# A helical minibinder against a predicted bacterial nucleotidyltransferase

The starting design, a 68-residue minibinder, rested its first helix, third helix and an intervening loop against the target, a predicted bacterial nucleotidyltransferase.

Target sequence: MVNDNNTLTENITRVIHAHAQVDAIYLYGSRAKQTAHAHSDWDIAVVFSHFEPDVKARLLRPQMLEAALERELKLYNQITVIDLEAAPVLLQYSILMSAVKWFDRNVPHVRRVEQSILSKWEKDYERYCL

Starting binder sequence: RRRRRRRRRRVLFEFLDLLDVVENEPLERAIAAFDRFVERAGPESLGGYSVDSLRALFLEQHEKHAAQ

The predicted pose of the binder on its target:
């Protein structure tokens, strides 16, 4: 019988997979850095598997996962879900450096996303800091 | 924080509303409205989206409507 943090991680991952096709799931923020309290936010970034051609639907995908997680796990006002590919570059880089990767389908798309983030960070650093 | 999440959700819905408000405007006026939206919301308050990502979404939607 499991009643620990691993069970909650498994439940979050299961709910995400029930509502979207994703290639990767990252936990970031205070819980990934082990500075969290019992009521700290769950900060989650995802890589969606497929392009959504409808702009409004594409924009709403992270919020839909957020709502589903809050409803099914009763974590109201404690969940943030973002689209990693659409996030600001500083946040993207921070996530790659500090996140706990909860799920990785280990497909080329995930590697391309992560490499793109590192490349953008390197160019920005060289341009403004060197 | 609960206040930060409420603001993020509000900004998202304001952006969705902006897409509808500008759908029949000439591109130049639509872009000006987008720039005002970003200035009002602040680039740090765009719901986990970069300004560039939102701009790309905005232009894609405006172009698709103009083509119809």
């Amino acid at each position: 019988m499991v009643n620990d943090n691993n069970t909650l991680t498994e439940n979050i991952t299961r709910v995400i997979h029930a509502h979207a096709q994703v290639d990767a799931i990252y936990l970031y923020g205070s819980r990934a850095k082990q500075t969290a309290h019992a009521h700290s936010d769950w900060d989650i970034a995802v890589v969606f598997s497929h392009f959504e051609p409808d702009v409004k639907a594409r924009l709403l995908r992270p919020q839909m996962l957020e709502a589903a997680l809050e409803r099914e796990l009763k974590l109201y006002n404690q969940i943030t879900v973002i689209d990693l590919e659409a996030a600001p570059v500083l946040l993207q880089y921070s996530i790659l450096m500090s996140a706990v990767k909860w799920f990785d389908r280990n497909v080329p798309h995930v590697r391309r996303v992560e490499q793109s983030i590192l490349s953008k960070w390197e160019k920005d650093y060289e341009r403004y800091c060197l | 924080r609960r206040r930060r999440r409420r603001r993020r959700r509000r900004v998202l819905f304001e952006f969705l509303d902006l897409l509808d408000v500008v759908e029949n405007e000439p591109l130049e006026r639509a872009i000006a409205a987008f720039d005002r939206f970003v200035e009002r919301a602040g680039p740090e308050s765009l719901g986990g989206y970069s300004v560039d990502s939102l701009r790309a979404l905005f232009l894609e939607q405006h172009e698709k409507h103009a083509a119809q």

Nothing was measured in a laboratory: every structure and every outcome was computed.

In the binder's first helix, L12, F15, L16 and L19 covered a patch formed by target K56, L59 and L60. Binder R5 and R9 paired with target acids, and D20 with target K56. The binder's loop residues Y49 and S50 lay against target A86, while its third helix met target V55 and R58. Each mutant was built on the best design so far, and its mutations were carried forward only if it improved on that design.

## 1. R9E and L19S

Changing R to E at position 9 and L to S at position 19 was predicted to be strongly detrimental. R9 had formed salt bridges with target E66 and E70, whereas the glutamate only leaned against target Q63. The serine lost L19's packing on target K56. Charge repulsion and lost nonpolar contact may both have contributed.

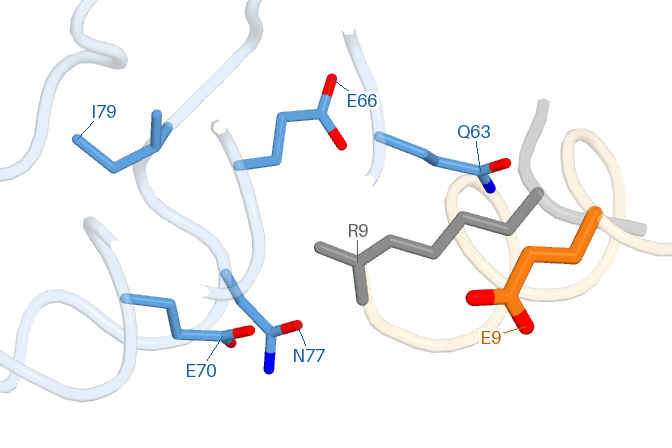
Binder mutation R9E near target Q63, E66 and E70, with the old side chain gray, the new one orange and target residues blue. Dashes in these pictures mark polar contacts in a single prediction; only those that persist from model to model count as bonds in the text.

## 2. L12Y and L57F

With L to Y at position 12 and L to F at position 57, predicted affinity fell sharply. L12 had rested on target L59, and L57 on target V55 and R58. The mutant could not be placed reliably, so crowding by the aromatic rings remained a conjecture.

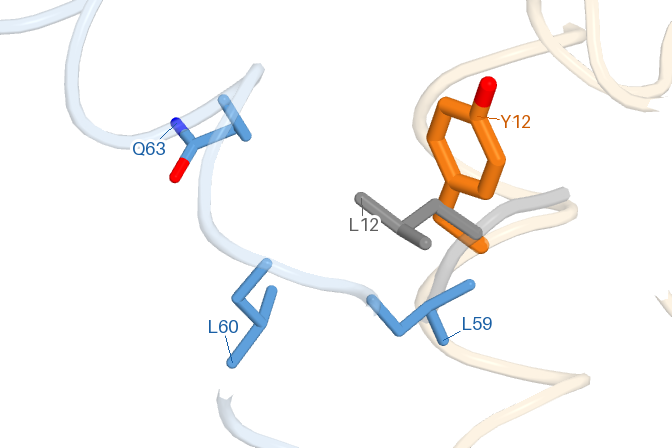
L12Y overlaid on the earlier pose, beside target L59, L60 and Q63.

## 3. R8Q and L16F

The mutant carrying R to Q at position 8 and L to F at position 16 was expected to associate far less readily. The glutamine gave up only a glancing contact with target T80, and phenylalanine met target K56, L59 and L60 as leucine had. These contacts did not explain the decline.

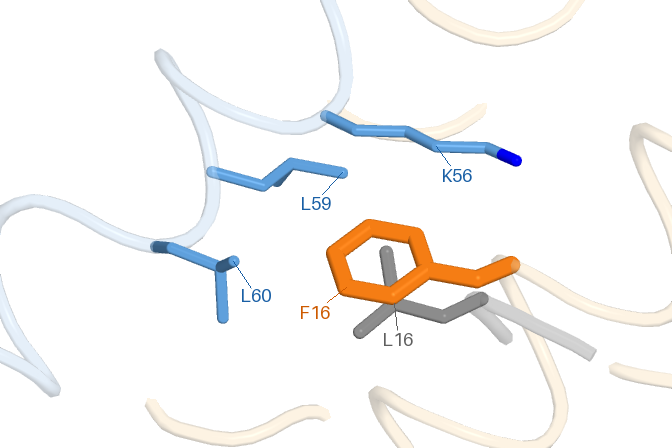
L16F against target K56, L59 and L60.

## 4. F15S and L54M

The computed verdict on F to S at position 15 and L to M at position 54 was strongly unfavorable. F15 had lain against target L59, which L54 only grazed. No dependable pose emerged, but a small polar serine would plausibly cover that leucine poorly.

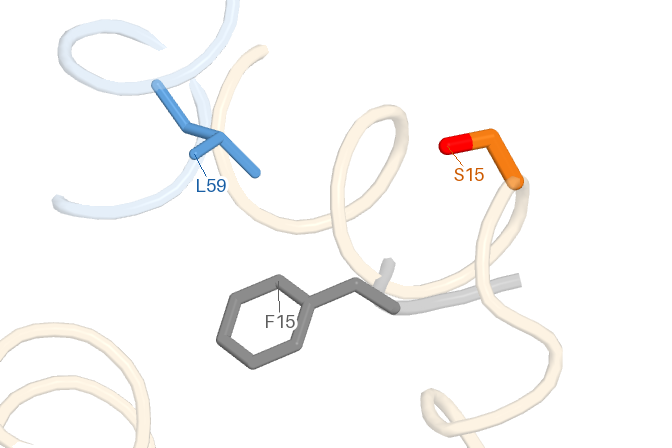
F15S overlaid on the earlier pose, beside target L59.

## 5. R1S and R9Q

With R to S at position 1 and R to Q at position 9, predicted affinity rose, and both mutations were kept. S1 made a backbone hydrogen bond to target D41, which R1 had only brushed. Q9 surrendered the salt bridges to target E66 and E70, but binder R4 now paired with target D41 and D43, and binder R5 moved from D41 to lie against E70. The arginine-rich end had apparently found a better arrangement.

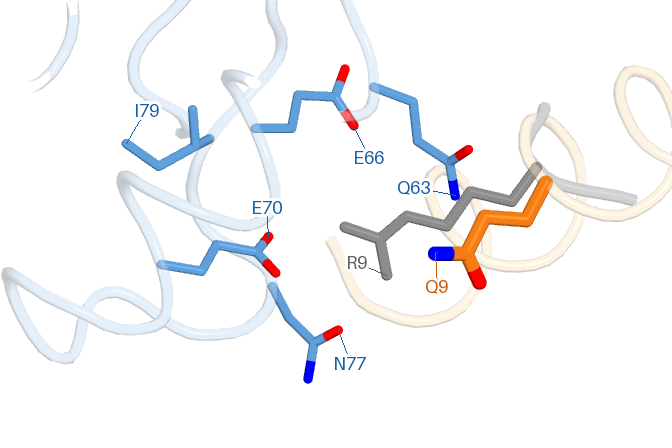
R9Q near target Q63, E66 and E70.

## 6. G48N and Y49F

The mutant with G to N at position 48 and Y to F at position 49 was expected to bind less readily than the best design so far. The asparagine pressed on target I82 and L91, where glycine had only skimmed the surface. Phenylalanine, lacking a hydroxyl, stayed on target L59 but lost the hydrogen bond to its backbone and the contact with target A86.

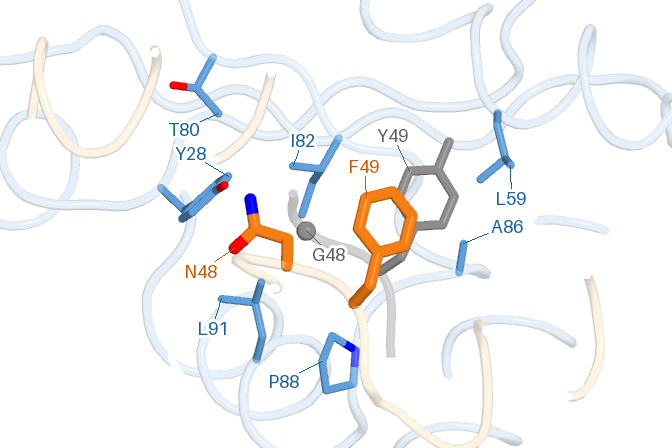
G48N and Y49F among target L59, I82, A86 and L91.

## 7. G48R and S50D

Changing G to R at position 48 and S to D at position 50 was computed to be highly detrimental. R48 lay on target I82, and D50 retained contact with target P88 but lost the backbone hydrogen bond to target A86. The distant links from binder S1 and R4 to the target's aspartates also disappeared, suggesting a shift in seating.

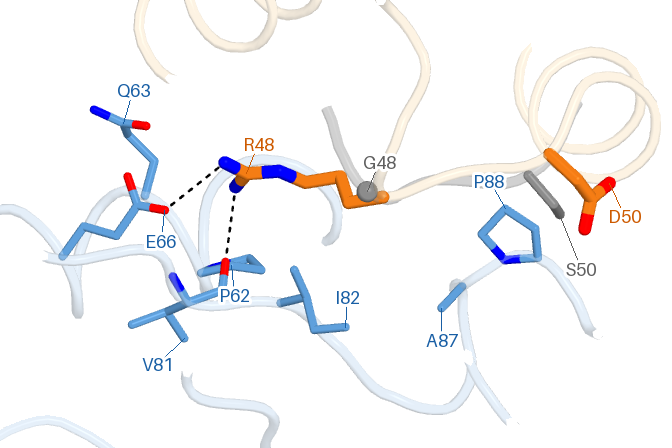
G48R and S50D near target I82, A87 and P88.

## 8. R2K and L16F

Predicted affinity decreased with R to K at position 2 and L to F at position 16. Lysine preserved the contact with target N77. Phenylalanine added target L60 to its contacts with K56 and L59, while binder L12 lost L60. Both mutants containing F16 had fared poorly, hinting that the ring fitted less well than leucine.

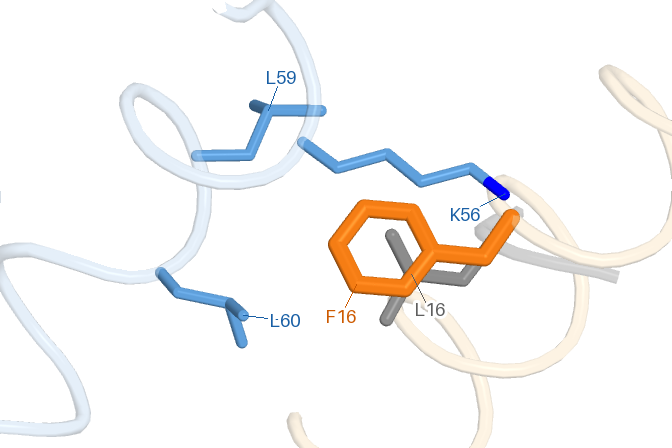
L16F beside target K56, L59 and L60.

## 9. N24D and F58L

The mutant with N to D at position 24 and F to L at position 58 was expected to associate more readily, and it became the best design so far. Neither position touched the target consistently, before or after. Binder L57 gained contact with target L59, so the benefit may have been indirect.

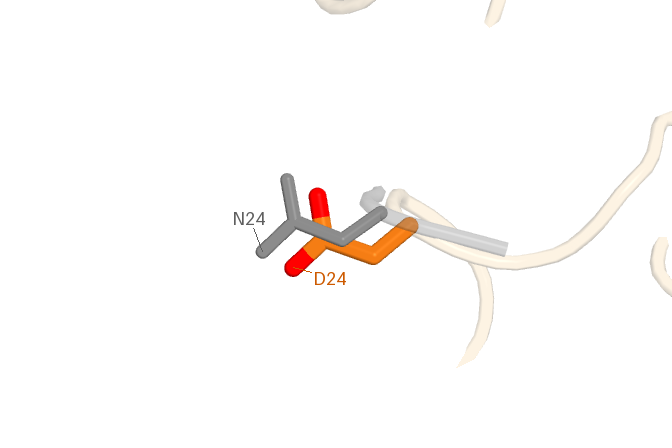
N24D, with no target residue near enough to be drawn.

## 10. L12Y and G48W

Changing L to Y at position 12 and G to W at position 48 was predicted to be very harmful. Y12 reached target Q63 as well as L59, and W48 lay on target T80 and I82, but binder S50 lost its backbone hydrogen bond to target A86. Bulk at position 48 may have displaced the loop.

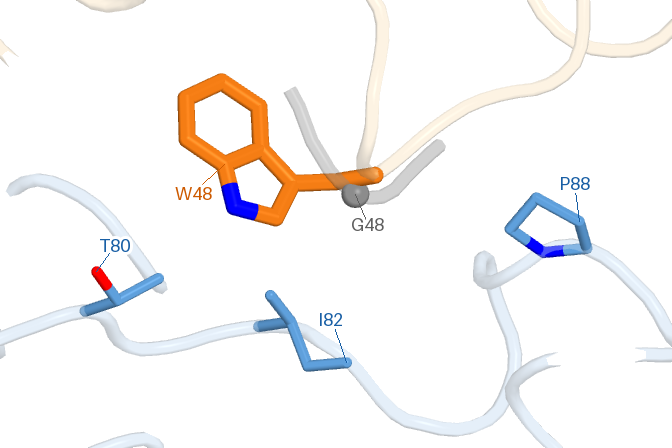
G48W beside target T80, I82 and P88.

## 11. L19D and E60T

With L to D at position 19 and E to T at position 60, computed affinity dropped steeply. L19 had covered target K56, while E60 had touched target V55 and paired with target R58. The mutant's placement was uncertain, though threonine could not have supplied that salt bridge.

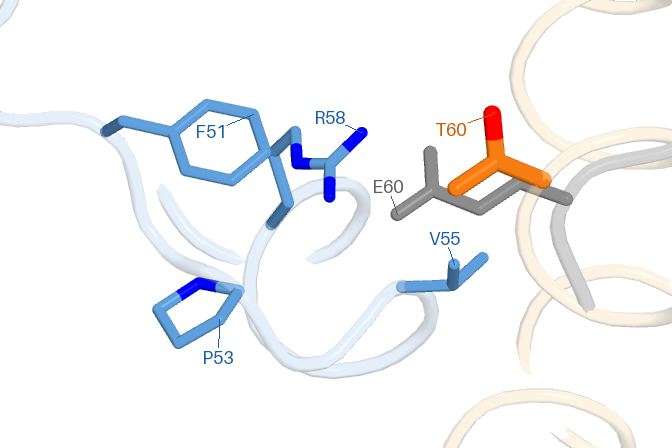
E60T overlaid on the earlier pose, near target V55 and R58.

## 12. L54R and K64M

The mutant with L to R at position 54 and K to M at position 64 was expected to bind much less readily. Methionine removed a positive charge near target R58 but also lysine's hydrogen bond to the backbone of target P53. R54, like the leucine, only grazed target L59, yet put a charge beside that nonpolar residue. Binder Y49 lost its hydrogen bond there.

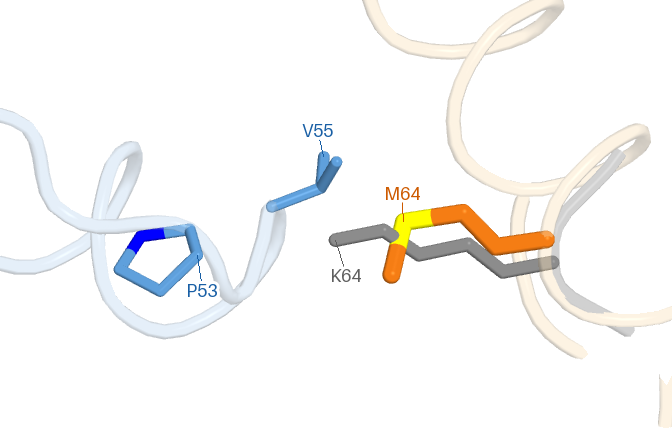
K64M near target P53 and V55.

## 13. R6A and L57A

Changing R to A at position 6 and L to A at position 57 was predicted to be beneficial, and both were carried forward. Position 6 made no lasting target contact in either form. A57 only brushed target V55, R58 and L59, where leucine had packed. The contacts offered no clear explanation, although a smaller side chain might have let the helix settle.

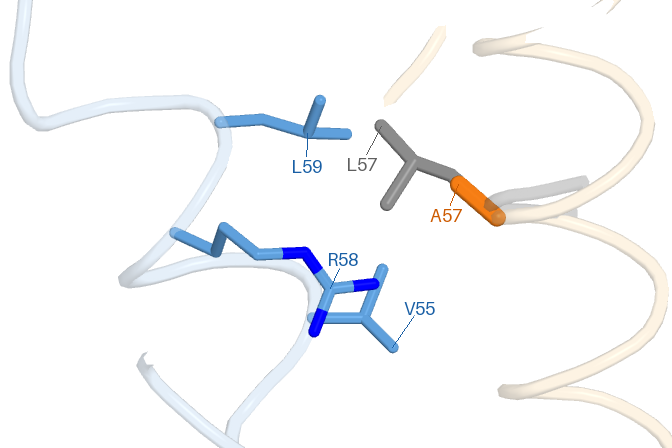
L57A facing target V55, R58 and L59.

## 14. R2A and L12F

Predicted affinity declined with R to A at position 2 and L to F at position 12. Alanine retained little of arginine's contact with target N77. F12 pressed on target L59 and Q63, which leucine now touched only lightly, but binder L16 lost target K56 and binder R4 lost target D43. The ring may have nudged the helix aside.

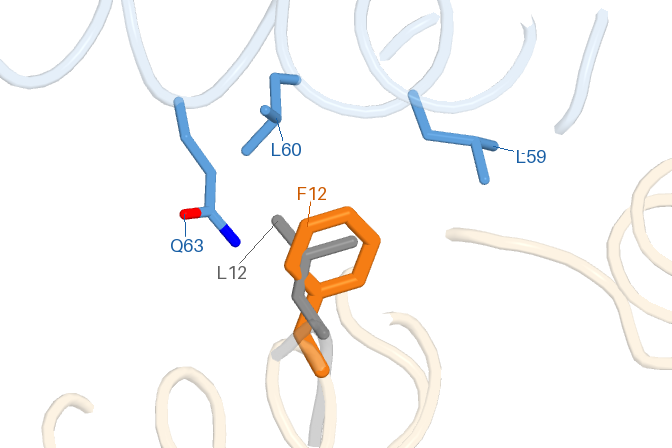
L12F beside target L59, L60 and Q63.

## 15. R4T and L16T

The mutant with R to T at position 4 and L to T at position 16 was expected to associate less readily. T4 lost the salt bridges to target D41 and D43. The shorter, more polar T16 kept target K56 but no longer reached L59 or L60. Either loss could have mattered.

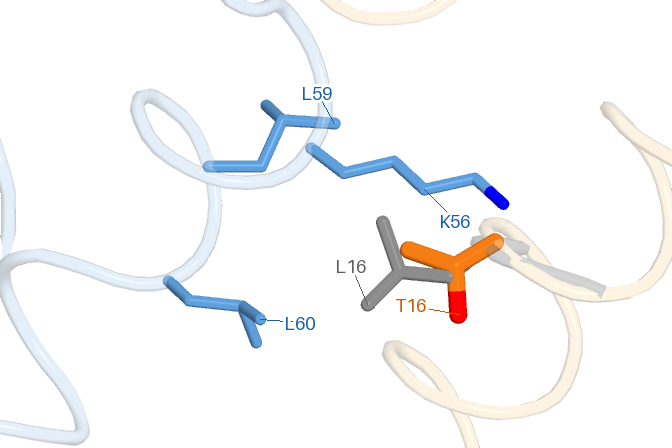
L16T near target K56, L59 and L60.

## 16. L12F and E60R

The computed effect of L to F at position 12 and E to R at position 60 was strongly detrimental. F12 packed against target L59, L60 and Q63, while binder L16 lost L59. R60 abandoned glutamate's contacts with target V55 and R58, probably repelled by the latter's like charge.

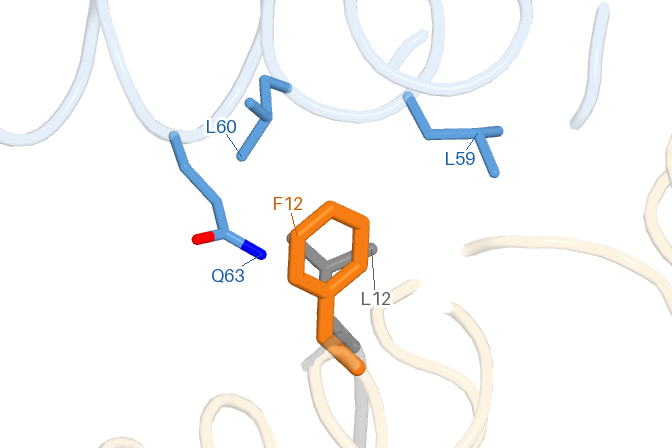
L12F against target L59, L60 and Q63.

## 17. R8N and Y49L

With R to N at position 8 and Y to L at position 49, predicted affinity roughly matched the best design so far, and neither mutation was kept. N8 lost arginine's salt bridge to target E66 and its contacts with T80 and V81. L49 still covered target L59, without tyrosine's hydrogen bond or contact with target A86. Binder S50 gained a hydrogen bond to the A86 backbone, perhaps compensating.

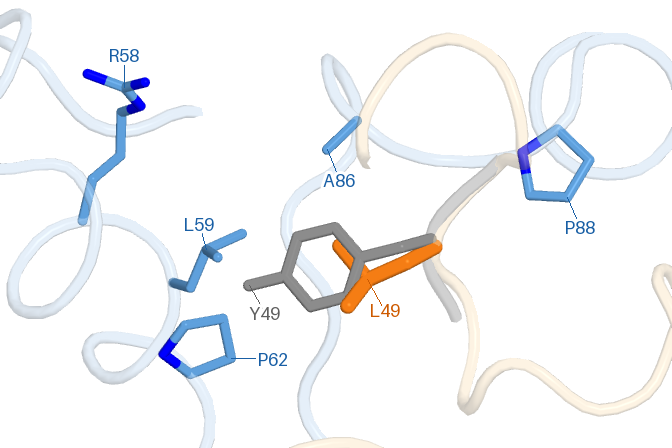
L49, from the Y49L mutation, among target R58, L59, P62 and A86.

## 18. R4M and F15H

The mutant with R to M at position 4 and F to H at position 15 was expected to bind far less readily. It had no trustworthy pose. Methionine could not have replaced the salt bridges to target D41 and D43, and histidine was probably too polar a partner for target L59.

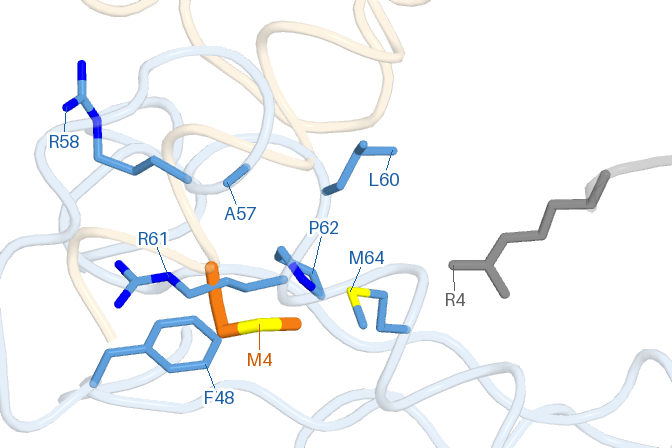
R4M overlaid on the earlier pose, with target residues including R58, L60 and R61.

## The final design and the target's preferences

The best design overall was mutant 13, which combined R1S, R6A, R9Q, N24D, L57A and F58L. It had a confidently modelled interface and was predicted to bind far better than the start.

Final binder sequence: SRRRRARRQRVLFEFLDLLDVVEDEPLERAIAAFDRFVERAGPESLGGYSVDSLRAALLEQHEKHAAQ

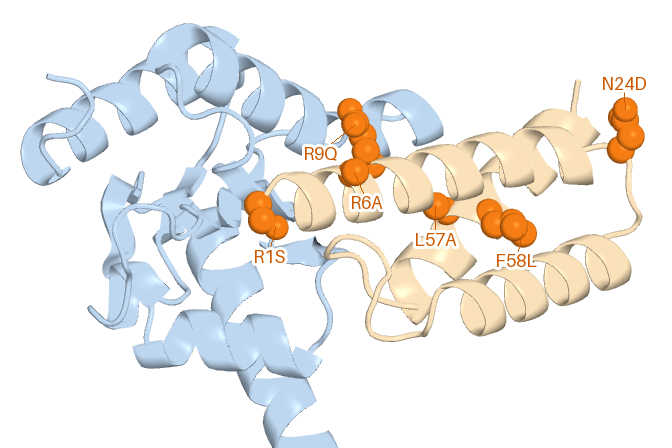
The final complex, with the target pale blue, the binder pale orange and side chains differing from the start as orange spheres.

Because mutations came in pairs, preferences at single positions remained inferences. The predictions favored nonpolar cover over target K56, L59 and L60, supplied by binder F13, F15, L16 and L19, with leucine at position 12. Around this patch they favored complementary charges: binder R4 for target D41 and D43, R5 for E66 and E70, D20 for K56, and E60 for R58. They also favored binder G48 and S50 near target A86, a small residue at position 57, and binder K64 reaching the target P53 backbone. Binder R8 and Y49 appeared replaceable, at least together.

The predictions disfavored aromatic rings at binder positions 12, 16 and 57, polar residues at 15, 16 and 19, larger residues at 48, and removal of the charges at 4 and 60. Additional packing often accompanied a poorer prediction, so close fit and matched charge appeared to count for more than bulk.